How does a small protein grip a surface made mostly of oily and aromatic side chains, with few polar groups to guide it and positive lysines at one end? That is the problem posed by this site on a ligand-binding SRPBCC domain-containing protein from the Bacteroidota/Chlorobiota group.

The target sequence: MRILIKTKVAQNYRKVFQGFDINLFMKLKPPLVGLKVKRFDGCAKGDVVQVEINILGFKQQWTSLITEQVQNDNEIYFIDEGTVLPKPLKYWKHKHIIEKSVDSSIIIDDITYKSGSIFMDFLLFPAFFMQFFYRKPVYKSYFNN

The starting design, a helical minibinder of 77 residues: SKALKKLSKLVKILRILKIIHAIQFPYMVKENKKRANDGDDDAEEDAKTIKKLGKQYVAFKRLLRALERLEERMKAQ

A model of the two together, with the target as the first chain:
């Protein structure tokens, strides 16, 4: 199942990338989800992000490896891939793209996930989509200056 | 039974998702109205997406209720 969400922000794309840090990461968590950061190396290839998520008292582990980072004159992107995933997830790939635009940037959240069942993937889609749709106002608040 | 255990786990996950949706959706609606008032160009298109998610949530709740009834029947056997 794929989710693609684009957010325009009024900031230079290299400055937007510099703001992809632990402070932004904490602001992007949805309401009522507990987030405990166990490890946050950064967004470079080989970096590891490890968190514990508390959903209504249920603790889940989530570990991602940054498998790629590319920077050029048109965009910066990095790819995180889940190495430890909460049930029922079996696969998680999140491409974070920051595209250069005239006087602005476009932040693209490009996500592919699988649970091992197309039926379950469909049932999970509204929750994941809302999670990433929620990011749009947070990105705008964080980067618009 | 193996099938009942799988169903119960699915129902539990979907109940958690239902609670999360119930809290997040009103917040998302409120935030998008604020964005529209602030002159954000994307707010009108985002409102259409939010409406679509509301319809999908109604269908999701109906499906969850059906699965809960199935779980009850299987437990009674």
């Amino acid at each position: 199942m794929r989710i693609l969400i684009k957010t325009k922000v009024a900031q230079n794309y290299r400055k937007v990338f510099q703001g992809f840090d632990i402070n932004l990461f904490m602001k992007l968590k949805p309401p009522l989800v507990g987030l405990k950061v166990k490890r946050f190396d950064g967004c470079a290839k080989g970096d590891v992000v490890q968190v514990e998520i508390n959903i209504l008292g249920f603790k889940q582990q989530w570990t991602s490896l940054i498998t790629e980072q590319v920077q050029n004159d048109n965009e910066i992107y990095f790819i995180d891939e889940g190495t430890v995933l909460p049930k029922p997830l079996k696969y998680w790939k999140h491409k974070h793209i920051i595209e250069k635009s005239v006087d602005s940037s476009i932040i693209i959240d490009d996500i592919t996930y699988k649970s091992g069942s197309i039926f379950m993937d469909f049932l999970l889609f509204p929750a994941f989509f809302m999670q990433f749709f929620y990011r749009k106002p947070v990105y705008k608040s964080y980067f618009n200056n | 039974s193996k099938a009942l255990k799988k169903l119960s786990k699915l129902v539990k996950i979907l109940r958690i998702l239902k609670i999360i949706h119930a809290i997040q959706f009103p917040y998302m609606v409120k935030e998008n109205k604020k964005r529209a008032n602030d002159g954000d160009d994307d707010a009108e298109e985002d409102a259409k997406t939010i409406k679509k998610l509301g319809k999908q949530y109604v269908a999701f709740k109906r499906l969850l209720r059906a699965l809960e009834r199935l779980e009850e029947r299987m437990k009674a056997q």

Nothing here rests on a binding measurement; every structure and outcome is a prediction. Each round modifies the best design so far and is judged against it, and changes carry forward only where stated. Target residues are identified as such; all others belong to the binder.

Round 1. What happens with valine in place of Leu14, proline in place of Leu17 and glutamine in place of Leu53?

Result: Predicted binding is about the same. Val14 still meets target Leu123, and Gln53 keeps target Phe129 while adding its neighbor Met130. Pro17 gives up target Leu124, and His21 loses a hydrogen bond, so gains and losses may cancel.

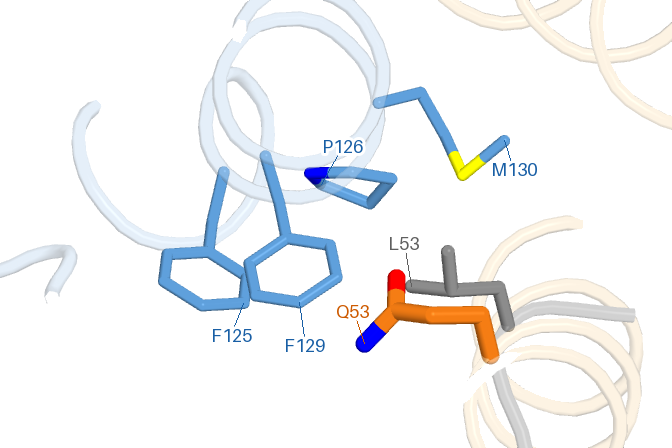
Glutamine (orange, new) in place of Leu53 (gray, old), with target Phe125, Pro126, Phe129 and Met130 (blue). Throughout, dashed lines are the polar contacts of just the one model drawn; the discussion ignores those that don't recur across predictions.

Round 2. How does alanine in place of Ile50 fare?

Result: Expected affinity holds steady. Ile50, on the second helix, rests against target Phe133, which alanine no longer reaches. Other binder residues also cover that ring, perhaps making this contact dispensable.

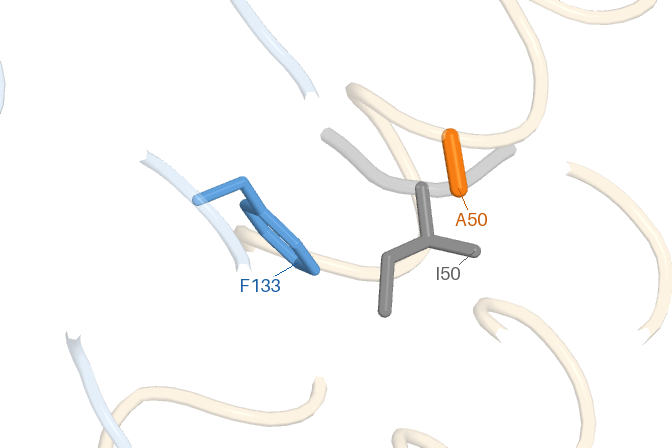
Alanine in place of Ile50, with target Phe133.

Round 3. What about lysine in place of Leu14, isoleucine in place of Leu17 and methionine in place of Phe25?

Result: The combination is predicted to weaken binding. The original first-helix residues touch target Leu123, Leu124 and Met130, respectively. The variant cannot be placed reliably on the target, so its contacts offer no explanation.

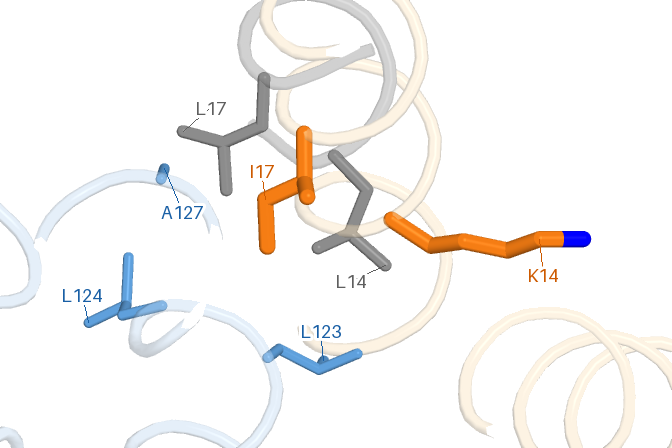
Isoleucine in place of Leu17 and lysine in place of Leu14, with target Leu123, Leu124 and Ala127.

Round 4. What does glutamate in place of Asp40 do?

Result: It brings a large predicted gain and is carried forward. Both acids form a salt bridge from the binder's loop to target Lys140. Glutamate is one carbon longer, which may let the helices settle differently while the charges stay paired. Gln24, Met28 and Glu31 gain contacts with target Met130, Phe129 and Phe133, respectively, and Arg35 no longer sits near the like charge of target Lys140, although His21 loses its hold on target Ala127.

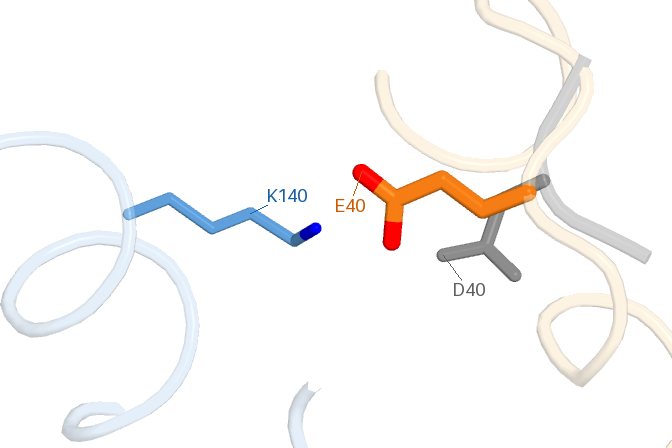
Glutamate in place of Asp40, with target Lys140 and the old binder overlaid on the new pose.

Round 5. What follows from tryptophan in place of Glu40, leucine in place of Thr49 and tyrosine in place of Gln56?

Result: The modelled interface deteriorates. Tryptophan lies against target Lys136, Pro137 and Lys140 but cannot form a salt bridge, while positions 49 and 56 keep their partners. The binder shifts, losing contacts with target Leu56, Phe58 and Leu124. No single change can be blamed.

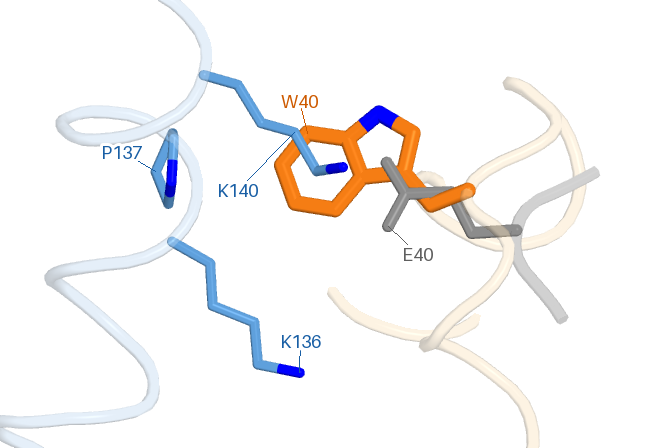
Tryptophan in place of Glu40, with target Lys136, Pro137 and Lys140.

Round 6. How do lysine in place of Ile20 and glycine in place of Leu63 compare?

Result: They are expected to reduce affinity sharply. Ile20 grazes target Ile55, Ala127 and Met130, whereas lysine only brushes target Val33. Glycine loses the leucine's contact with target Phe119. Either a charge in oily surroundings or a more flexible second helix could contribute.

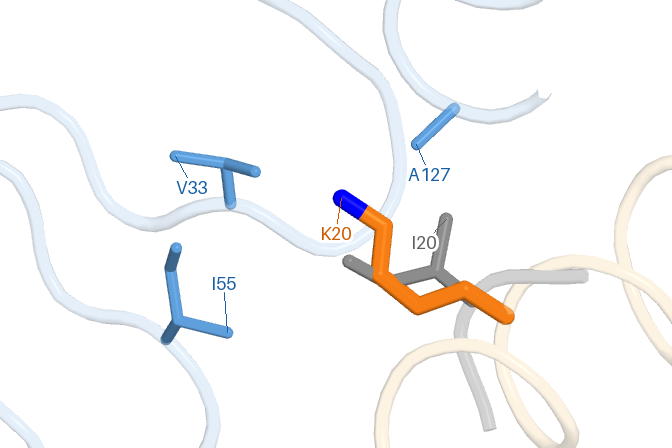
Lysine in place of Ile20, with target Val33, Ile55 and Ala127.

Round 7. What is the effect of arginine in place of Met28?

Result: The design is far less likely to bind, by the model. Met28 nestles among target Phe129, Met130 and Phe133. No trustworthy arrangement emerges with arginine, plausibly because this nonpolar cluster cannot compensate for burying a charge.

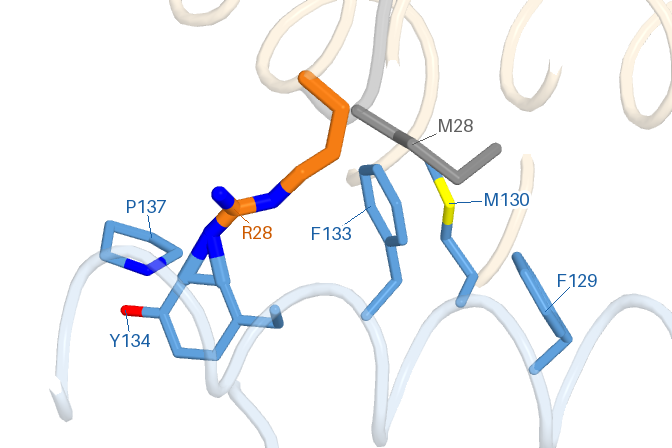
Arginine in place of Met28, with target Phe129, Met130, Phe133 and Tyr134.

Round 8. What about tyrosine in place of Glu40, proline in place of Asp42 and proline in place of Leu53?

Result: A large predicted loss follows. Beforehand, Glu40 and Asp42 pair with target Lys140 and Lys136, and Leu53 covers target Phe125, Pro126 and Phe129. The variant's position is uncertain, but it lacks both acids, and proline, having no backbone hydrogen to donate, may disrupt the second helix.

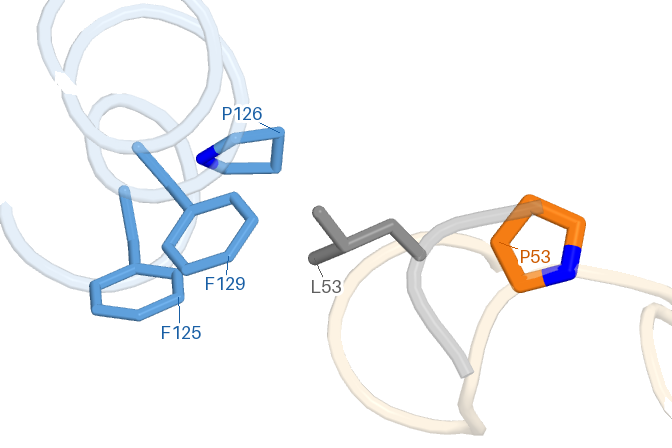
Proline in place of Leu53, overlaid on the earlier pose, with target Phe125, Pro126 and Phe129.

Round 9. How does isoleucine in place of Phe25 fare?

Result: It is predicted to weaken binding greatly. The phenylalanine ring leans on target Met130, while isoleucine finds no lasting partner, and Gln24 also loses target Tyr134. Being oily seems insufficient here; the ring's reach or flat shape probably matters.

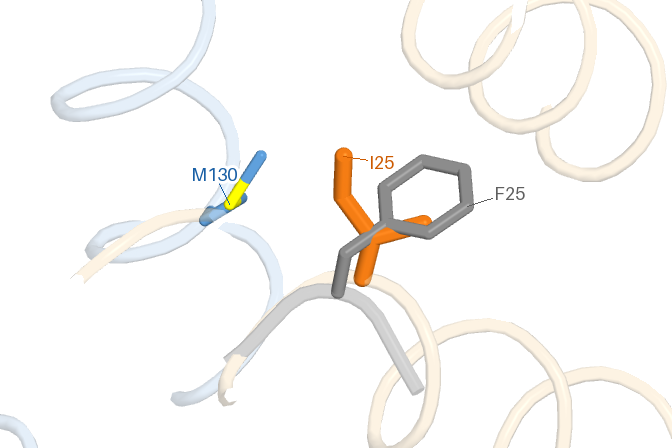
Isoleucine in place of Phe25, with target Met130.

Round 10. What happens with glycine in place of Leu14, tryptophan in place of Glu40 and isoleucine in place of Leu53?

Result: Modelled affinity is essentially unchanged. Glycine loses target Leu123, Ile53 keeps the leucine's partners, and tryptophan again trades the salt bridge for broader contact. The binder shifts, and Asp41 pairs with target Lys8. Much of this also occurs in round 5, so the contacts do not readily explain the different outcomes.

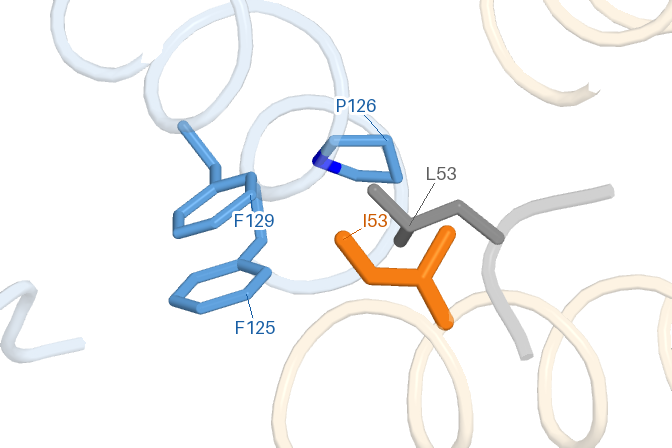
Isoleucine in place of Leu53, with target Phe125, Pro126 and Phe129.

Round 11. What does arginine in place of Glu31 do?

Result: The modelled interface deteriorates severely. Glu31 touches target Phe133 and Pro137; arginine keeps only the proline, and Gln24 and Met28 lose contacts gained in round 4. Reversing the charge near the target's lysines is a likely cause, though added bulk may also count.

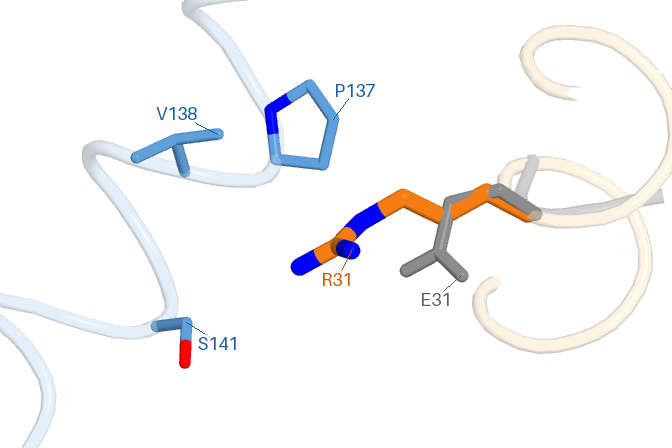
Arginine in place of Glu31, with target Pro137, Val138 and Ser141 and the old binder overlaid on the new pose.

Round 12. What follows from lysine in place of Gln24?

Result: Neither gain nor loss is predicted. Glutamine hydrogen-bonds to the backbone of target Pro31, and lysine bonds to target Gln131 instead. Both lie along target Met130 and Tyr134, suggesting an even exchange.

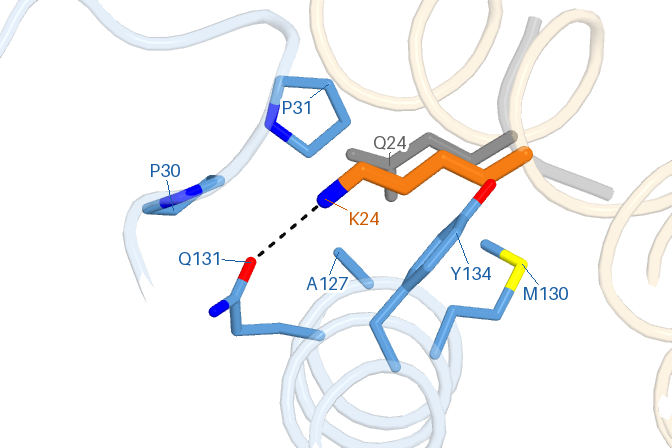
Lysine in place of Gln24, with target Pro31, Met130, Gln131 and Tyr134.

Round 13. How do phenylalanine in place of Tyr27 and isoleucine in place of Met28 compare?

Result: The pair is expected to enhance affinity, and both join the best design so far. Position 27 loses its contact with target Tyr134. Ile28 now touches that ring, keeps target Met130 and Phe133, and leaves target Phe129. A stiffer, branched side chain may suit this cluster, but neither change is tested alone.

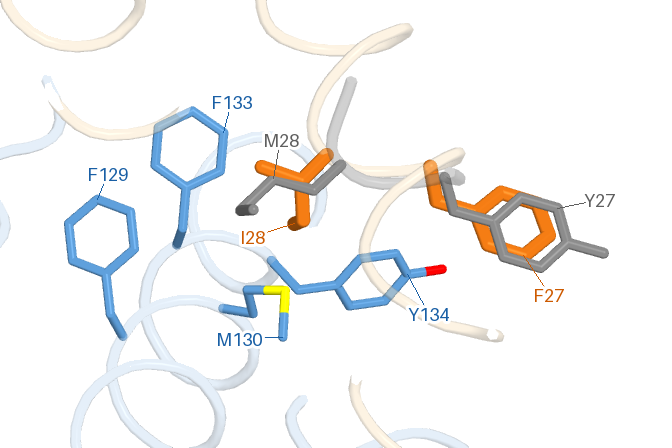
Isoleucine in place of Met28 and phenylalanine in place of Tyr27, with target Phe129, Met130, Phe133 and Tyr134.

Round 14. What about lysine in place of Leu10, arginine in place of Leu17 and methionine in place of Ile19?

Result: By the model, binding becomes much less likely. Position 10 loses a faint contact with target Met120, while Met19 retains target Leu56. Arg17 leaves target Leu124 for target Leu123 and Pro126, hydrogen-bonding to the backbone of that Leu123. This bond may not repay the cost of bringing charges to a greasy patch.

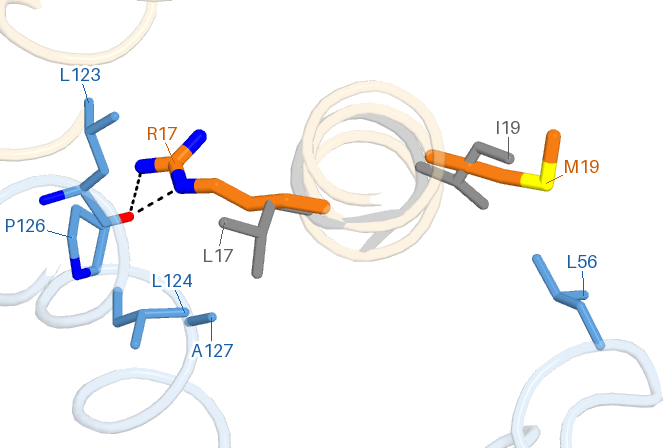
Arginine in place of Leu17 and methionine in place of Ile19, with target Leu56, Leu123, Leu124 and Pro126.

Round 15. What is the effect of glutamine in place of both Asn32 and Arg35?

Result: Predicted affinity stays level. Position 32 keeps target Phe133, and Gln35 replaces a like-charge encounter with a hydrogen bond to target Lys136. That looks favorable, so the contacts leave the lack of gain unexplained.

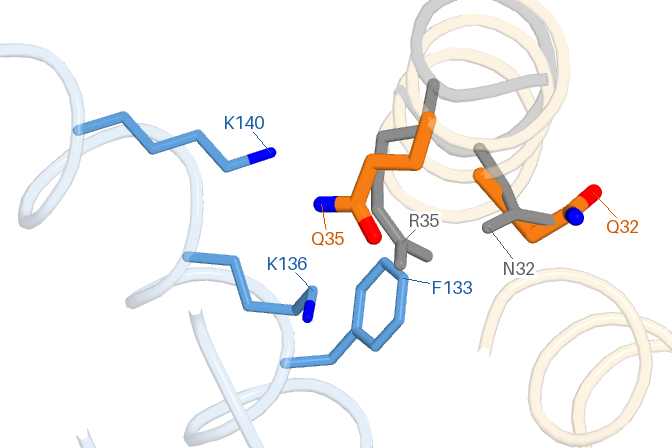
Glutamine in place of both Arg35 and Asn32, with target Phe133, Lys136 and Lys140.

Round 16. What happens with phenylalanine in place of Ile13, lysine in place of Ile16 and isoleucine in place of Tyr57?

Result: Together they are predicted to strengthen binding, and all three are kept. Ile13 meets only target Pro88, while the larger ring also reaches target Phe58 and Leu124. Lys16 retains target Phe58 and adds a hydrogen bond to the backbone of target Leu56. Ile57 engages target Pro126 and Met130, where tyrosine has no stable partner. Wider nonpolar coverage may outweigh contacts lost elsewhere, though the credit cannot be divided.

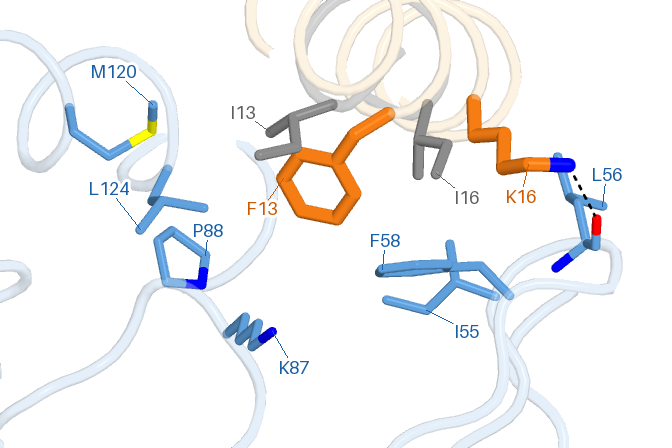
Lysine in place of Ile16 and phenylalanine in place of Ile13, with target Leu56, Phe58, Pro88 and Leu124.

Round 17. How does tyrosine in place of Gln24 fare?

Result: The design is about as likely to bind, by the model. Tyrosine preserves the hydrogen bond to target Pro31 and the contact with target Met130, adding target Pro30. As in round 12, the position appears to accept different side chains with polar tips.

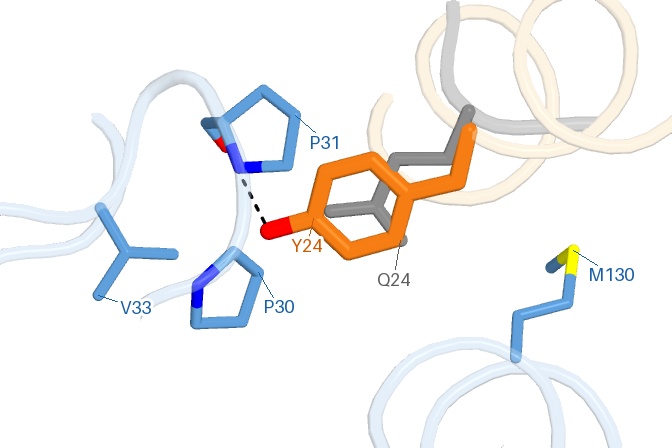
Tyrosine in place of Gln24, with target Pro30, Pro31, Val33 and Met130.

Round 18. What does valine in place of His21 do?

Result: It is expected to reduce affinity. Histidine spans target Pro126, Ala127 and Met130, but valine misses the proline. Ile57 loses that proline too, and Phe13 loses target Leu124, so the smaller side chain may seat the binder less snugly.

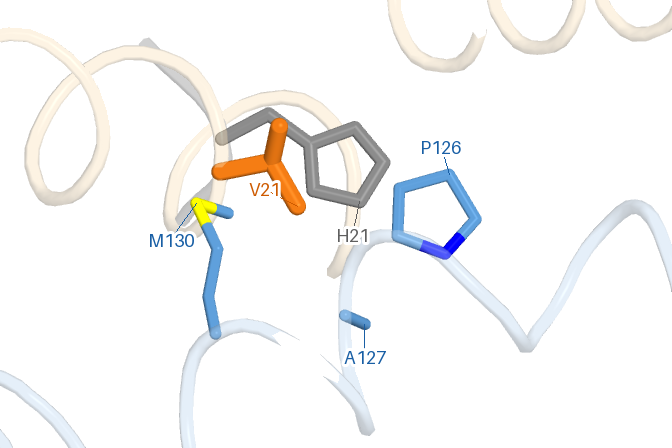
Valine in place of His21, with target Pro126, Ala127 and Met130.

Round 19. What follows from valine in place of Ile23 and leucine in place of both Ile28 and Ile57?

Result: The outcome is a predicted loss. All three positions keep their partners, and Leu28 adds target Tyr134, although Glu40 lies less closely against target Lys140. These contacts explain little; subtle differences in shape may be responsible.

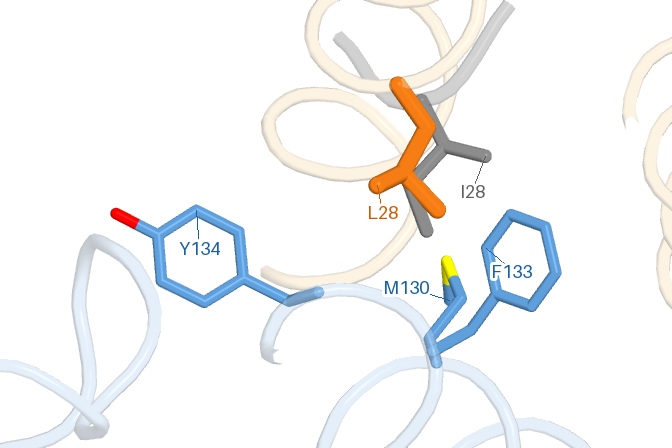
Leucine in place of Ile28, with target Met130, Phe133 and Tyr134.

The best design overall comes from round 16 and is far more likely to bind than the start, by the model. It carries Phe13, Lys16, Phe27, Ile28, Glu40 and Ile57.

Its sequence: SKALKKLSKLVKFLRKLKIIHAIQFPFIVKENKKRANDGEDDAEEDAKTIKKLGKQIVAFKRLLRALERLEERMKAQ

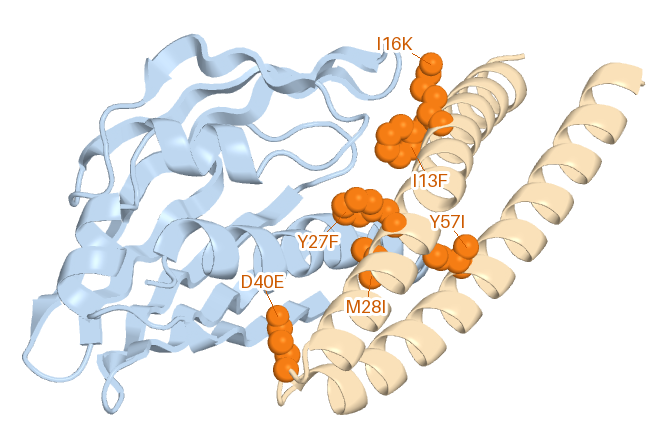
The final complex, with the target pale blue, the binder pale orange and side chains that differ from the start as orange spheres.

The predictions favor a binder that covers the target's helical face from Pro126 to Tyr134 with well-fitted side chains: rings at His21 and Phe25, and nonpolar residues at 28 and 57, where isoleucine features in the best combinations. Toward target Leu56 and Phe58, they favor aromatic Phe13 alongside hydrogen-bonding Lys16, though only as part of a group. Near target Lys136 and Lys140, they favor acids, especially glutamate over aspartate at 40 and over arginine at 31. Positions 24 and 50 appear more forgiving.

The predictions argue against arginine at 28 or 31 and against smaller, branched side chains at 21 or 25. Less certainly, since these changes come in combinations, they also disfavor positive charges at 17 and 20 and proline or glycine in the second helix.